# Designing a minibinder against a VOC domain-containing protein

The target was a VOC domain-containing protein from Verrucomicrobiae.

Target sequence: MQEFNHVGIPTTFEREGETYLEDAKLYITDFANHPYKIEWLRFEEDSPMPEILKTTAHVAYMVDDLEKAMEGKQTLLEPFEPMEGLRVAFILDDGAPVEFMQEI

Starting binder: SDEDLTPEEREARRRFREGAKRLYEKYKARGLGADAIAFQLYAVSQRLKAAPSMEEVERIVAEFEAQQ

The predicted pose of the binder on its target:
Amino acid sequence: MQEFNHVGIPTTFEREGETYLEDAKLYITDFANHPYKIEWLRFEEDSPMPEILKTTAHVAYMVDDLEKAMEGKQTLLEPFEPMEGLRVAFILDDGAPVEFMQEI
Amino acid sequence: SDEDLTPEEREARRRFREGAKRLYEKYKARGLGADAIAFQLYAVSQRLKAAPSMEEVERIVAEFEAQQ
Repeated sequence: MQEFNHVGIPTTFEREGETYLEDAKLYITDFANHPYKIEWLRFEEDSPMPEILKTTAHVAYMVDDLEKAMEGKQTLLEPFEPMEGLRVAFILDDGAPVEFMQEI
Repeated sequence: SDEDLTPEEREARRRFREGAKRLYEKYKARGLGADAIAFQLYAVSQRLKAAPSMEEVERIVAEFEAQQ
């Protein structure tokens, strides 16, 4: 099962409600209260995030089986488990970044 | 896996995990989503992977801890 979660869109425009992510060197907005679930991402030039994420929108889906969702896909970011109960990965689908998120 | 790590590496991972828990609680309280957490932790983990020594790992972890 895949359930749409949000779309992350790179931008150069400052917006109210941005939060600076010091290590990722980018400003991010909260998509939860956005009517279309847009997550604005304003990257600093030296951000360590992958270049494709700085230039191309990503769509994010909640999935019940992360490995199955990634099967046969080119990996952009390997599964990352930053905390208990959440796994995240990014793949490229014909060059488009897609994020999968699994609650466990 | 933890079985392949030196005691120093295991302690650094523990401290990173504790800092990540504090980051999560901070961002959750501010209404920030999982991407904010994931992007921050990805950036720190890239620095840790690139670290040339345990001295540099310790510095990175201490810096991350101080921010949380």

Nothing here was measured: structures and binding effects alike were computed predictions.

## The binder's tail and central helix

In trial 1, once Q68N was made, the binder was predicted to grip about as tightly as the starting design, which remained the baseline. Neither amide made steady target contact from the binder's tail.

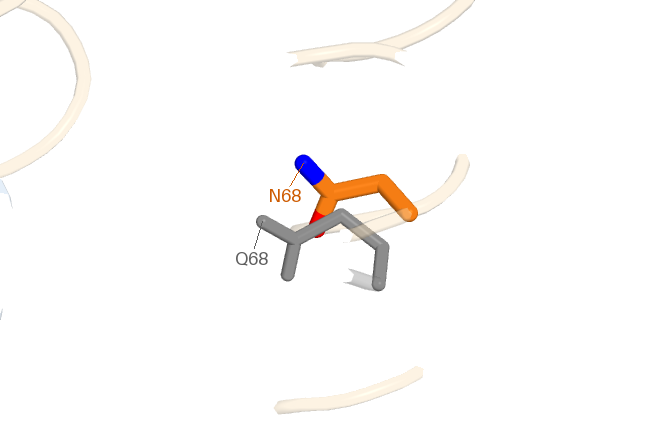
Q68N, with no target residue in range; close-ups show old side chains gray, new ones orange and target residues blue. Here and below, any dashes link polar atoms that lie close in one sampled model; the text counts only contacts that most of the models share.

Trial 2's Q40E variant was predicted to bind about as tightly as the baseline and was not kept. On helix 2, binder Q40 hydrogen-bonded to the backbone of target E22, D23 and A24, and to the D23 side chain. Glutamate kept the backbone bonds but traded the last for a nearby like charge, apparently at little cost.

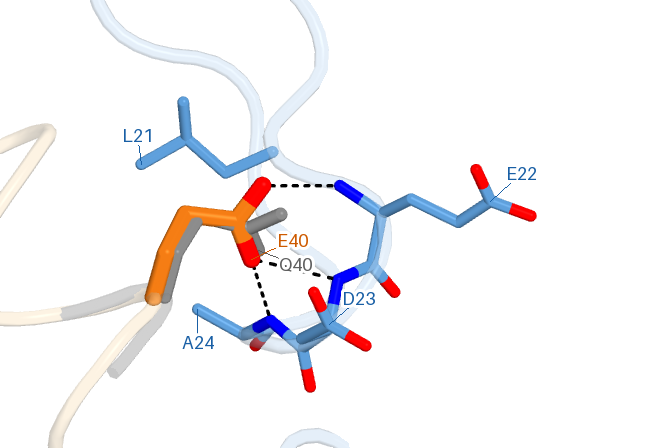
Q40E beside target L21, E22, D23 and A24.

When L41M was applied in trial 3, predicted binding strengthened, setting a new baseline. Both side chains rested against target P82. Elsewhere, binder R30 gained a hydrogen bond to target T19 and binder L32 reached target D30, while some packing on target L21 and P50 was lost. Flexible methionine may have let the helix settle differently.

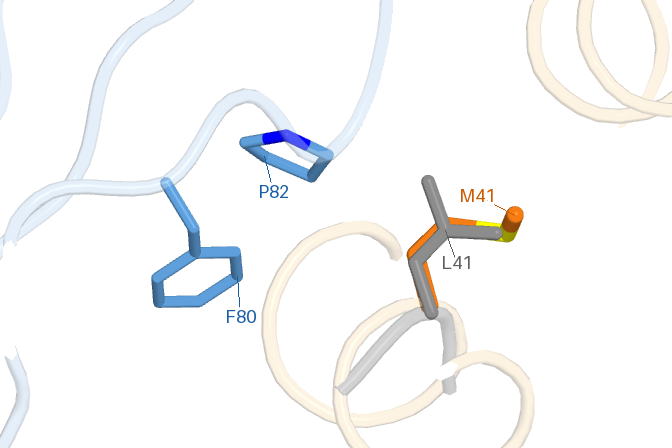
L41M beside target F80 and P82.

With A38L and Q40W in trial 4, the binder was expected to bind far less readily. Leucine exchanged target P82 for F90, tryptophan lost the backbone bonds to the target's E22–A24 loop, and the binder shifted. Added bulk probably fitted poorly, though neither edit was tested alone.

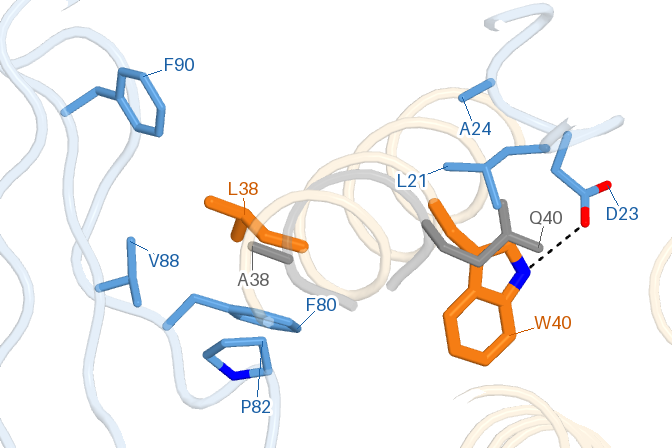
A38L and Q40W among target L21, D23, F80, V88 and F90.

## The binder's N-terminal region

For T6S and E18A, trial 5 predicted essentially unchanged affinity, and the baseline stood. These positions, in the opening loop and helix 1, had no steady target contact before or after.

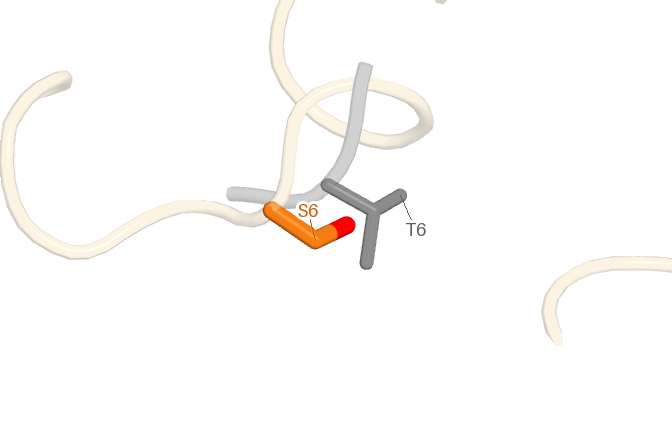
T6S, with no target residue close enough to draw.

## The target's strands and adjoining loop

Taken on its own in trial 6, F39Q appeared to strongly disfavor modelled binding. Binder F39, on helix 2, had nestled among target L26, L41, M49 and F90. With glutamine, the binder could not be placed reliably, suggesting that a polar amide was a poor match for this hydrophobic pocket.

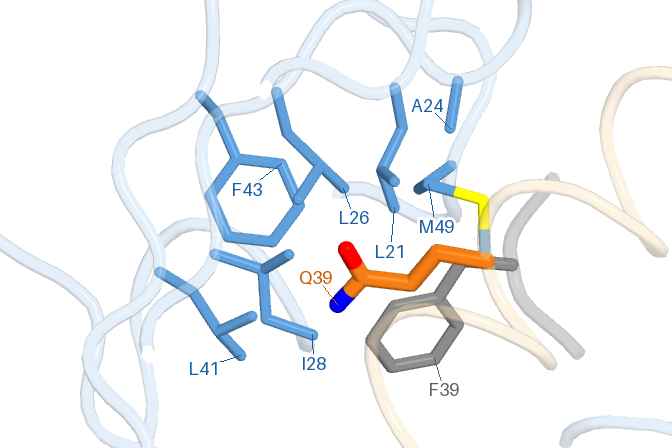
F39Q laid onto the earlier pose, near target L26, L41 and M49.

Once Y24W and D35R were made in trial 7, the predicted grip was far looser than the baseline's. Either ring at binder position 24 lay against target M83. Binder D35 had hydrogen-bonded to target H6 and H58; arginine kept the H6 bond and formed salt bridges with target E39 and E99, but lost H58. Binder F39 also left target F90. Better charge pairing did not rescue the combination.

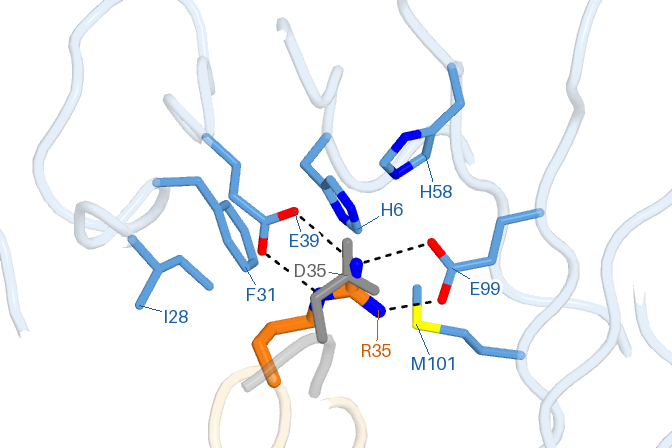
D35R among target H6, F31, E39, H58 and E99.

Trial 8's Q40N variant was computed to bind less tightly than the baseline. Asparagine, one methylene shorter, still bonded to the backbone of target D23 and A24, but missed the E22 backbone and D23 side chain. Reach seemed limiting in this background.

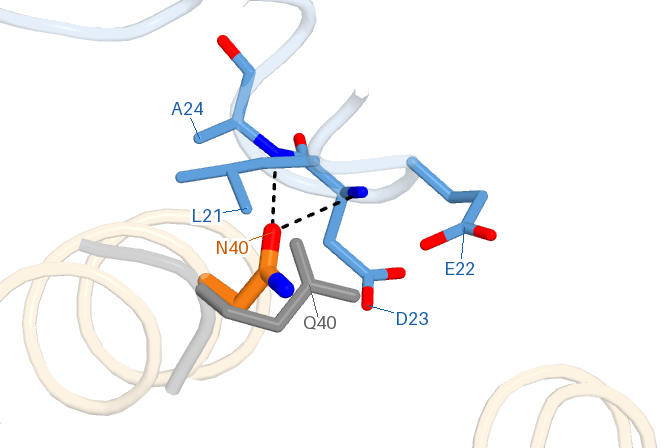
Q40N against target L21, E22, D23 and A24.

## Helix 1 and the target-facing side of helix 2

When F16V was applied in trial 9, predicted binding weakened. Neither residue at this helix 1 position steadily touched the target, yet the pose moved, separating binder Y27 from target L21 and binder R30 from target T19. The large ring may have supported the binder's own fold.

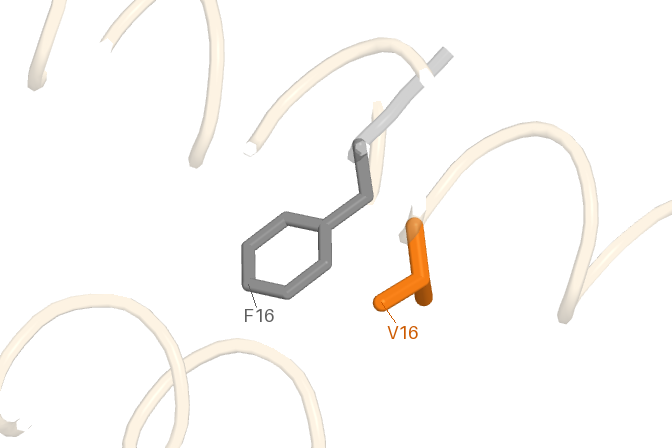
F16V, with the old binder laid onto the new pose and no target residue in range.

Carrying A20M, Q40I and A43I in trial 10, the binder was expected to bind much less readily. Binder M20 found no steady partner, and I40 had no polar side chain for the target loop's backbone. Binder I43 reached target P48 and M49 but left D23, and the pose shifted. Lost hydrogen bonds and crowding were both plausible causes.

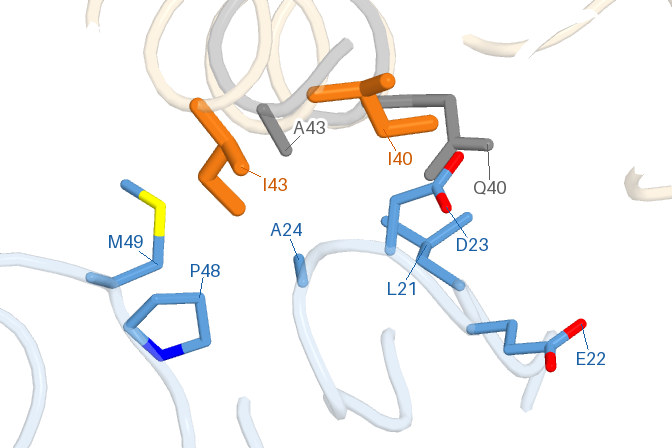
Q40I and A43I near target L21, D23, A24, P48 and M49.

For D35R alone, trial 11 predicted a loss of affinity. Arginine again paired with target E39 and E99 while giving up H58, suggesting that a short side chain bonding to both histidines mattered more than complementary charge. The loss was milder than in trial 7, so Y24W had probably added to that one.

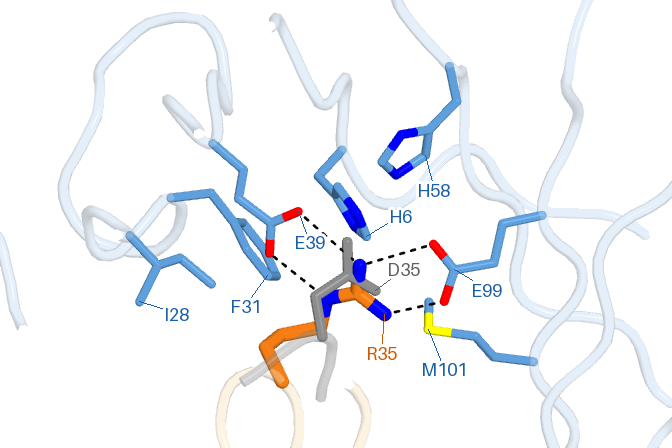
D35R beside target H6, E39, H58 and E99.

Taken together in trial 12, D35L and A43R appeared to sharply disfavor computed binding, and no dependable pose emerged. Leucine could not hydrogen-bond to the target histidines, and arginine may have been too large where alanine had met target D23 and A24. Either could have been responsible.

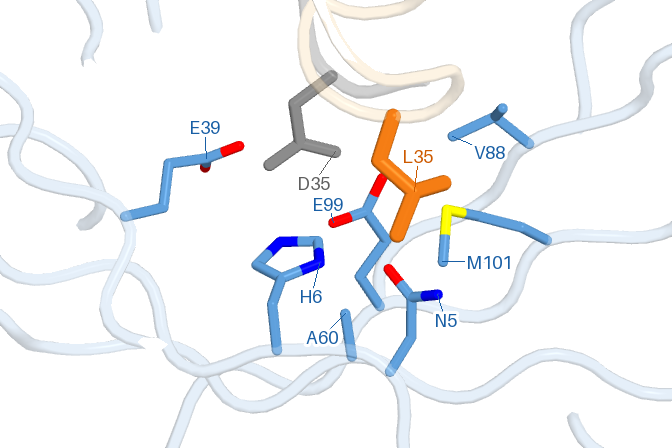
D35L laid onto the earlier pose, near target H6, E39 and E99.

## The target's L86 patch and the interface rim

Once A12L and A34F were made in trial 13, the binder was predicted to grip more tightly, and both joined L41M in the baseline. Binder position 12 made no steady target contact either way. On helix 2, binder A34 had only grazed target L86 and M101, whereas phenylalanine packed against both, plus M62 and E103. Covering this largely hydrophobic patch was a plausible explanation, although the edits were not separated.

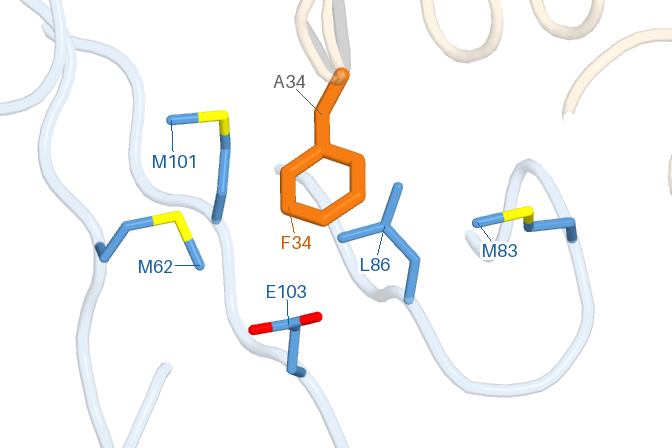
A34F among target M62, L86, M101 and E103.

Trial 14's variant, with Q40N, S45I and E58R, was predicted to bind more tightly and became the baseline. Unlike in trial 8, binder N40 made all the hydrogen bonds that glutamine had, so its fit seemed to depend on the surrounding sequence. Binder I45 brushed target F80 and E81, while binder R58, on helix 3, had no steady target partner. Binder F39 and Y42 also gained target H58 and P50, respectively. No single edit could be credited.

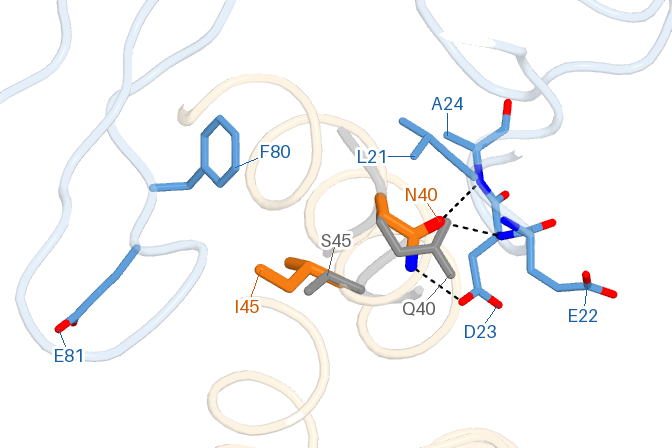
Q40N and S45I near target L21–A24, F80 and E81.

When F34V, I37F and F39A were applied in trial 15, predicted binding weakened greatly. Valine retained only target L86, and alanine left the pocket formed by target L26, L41 and F90 largely empty. Binder F37 added target M83 and L86 to the existing P82 contact, but this new ring apparently could not replace the two removed.

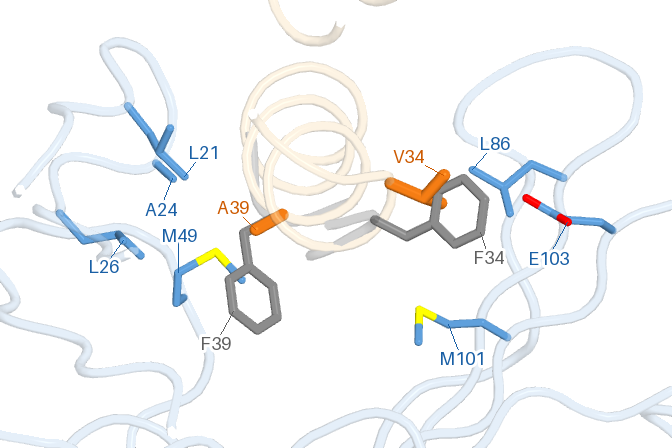
F39A and F34V near target L26, M49, L86 and M101.

With R17N in trial 16, the binder was expected to bind much as before, and the edit was not kept. On helix 1, arginine had skimmed target E81, whereas asparagine hydrogen-bonded to target E84. Such a peripheral bond may have offered little over bonding to water.

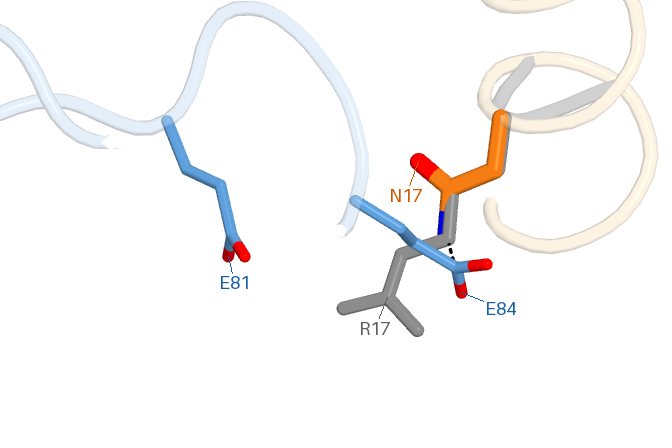
R17N beside target E81 and E84.

For Y27G, F34T and A43L, trial 17 predicted a large loss of affinity. Glycine removed helix 1 packing against target T19 and L21, and threonine kept only target L86. Leucine reached target P48 and M49, while binder N40 lost its bond to the target E22 backbone. Missing rings and a disturbed loop contact could both have contributed.

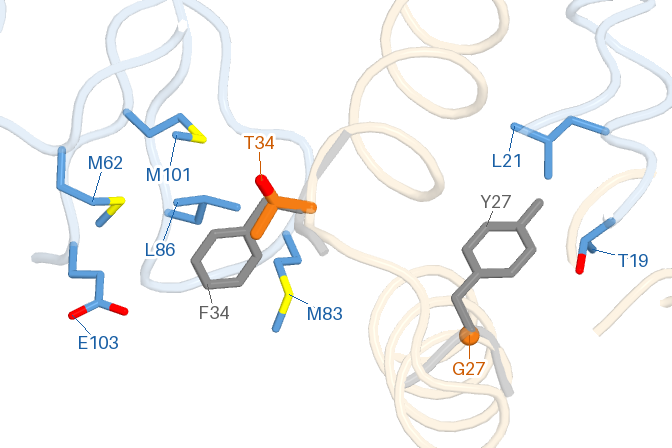
F34T and Y27G near target T19, L21, M62, L86 and M101.

## The whole interface

The best design came from trial 14. It carried A12L, A34F, Q40N, L41M, S45I and E58R, and was predicted to bind far better than the start, with a confidently modelled interface.

Final binder: SDEDLTPEERELRRRFREGAKRLYEKYKARGLGFDAIAFNMYAVIQRLKAAPSMEEVRRIVAEFEAQQ

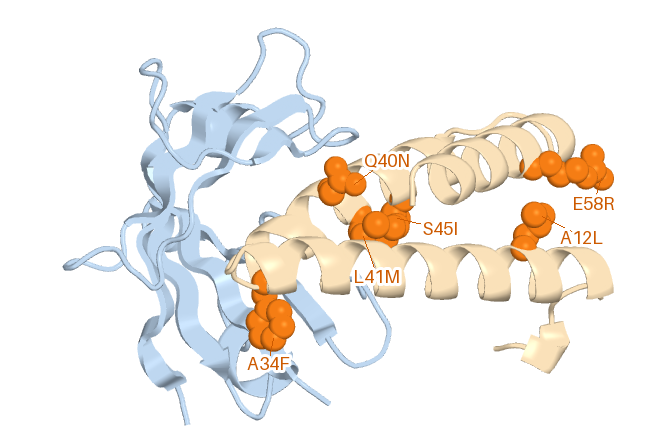
The final complex, with the target pale blue, the binder pale orange and side chains that differ from the start as orange spheres.

The predictions favored an interface carried by binder helix 2. Large hydrophobic rings suited binder position 39, in the pocket of target L26, L41, M49 and F90, and probably position 34, over target M62, L86 and M101. Aspartate suited binder position 35, bonding to target H6 and H58 despite nearby acids. Binder position 40 did best with a side chain able to hydrogen-bond to the target's E22–A24 backbone: glutamine, glutamate or, depending on background, asparagine. Methionine was preferred to leucine at binder position 41, with Y24, Y27 and Y42 supplying flanking contacts.

The predictions disfavored glutamine at binder position 39, arginine at 35 and valine at 16, even though the last lay off the interface. Bulky hydrophobic residues at 40 and larger replacements for binder A43 also looked best avoided, although those were tried only alongside other edits.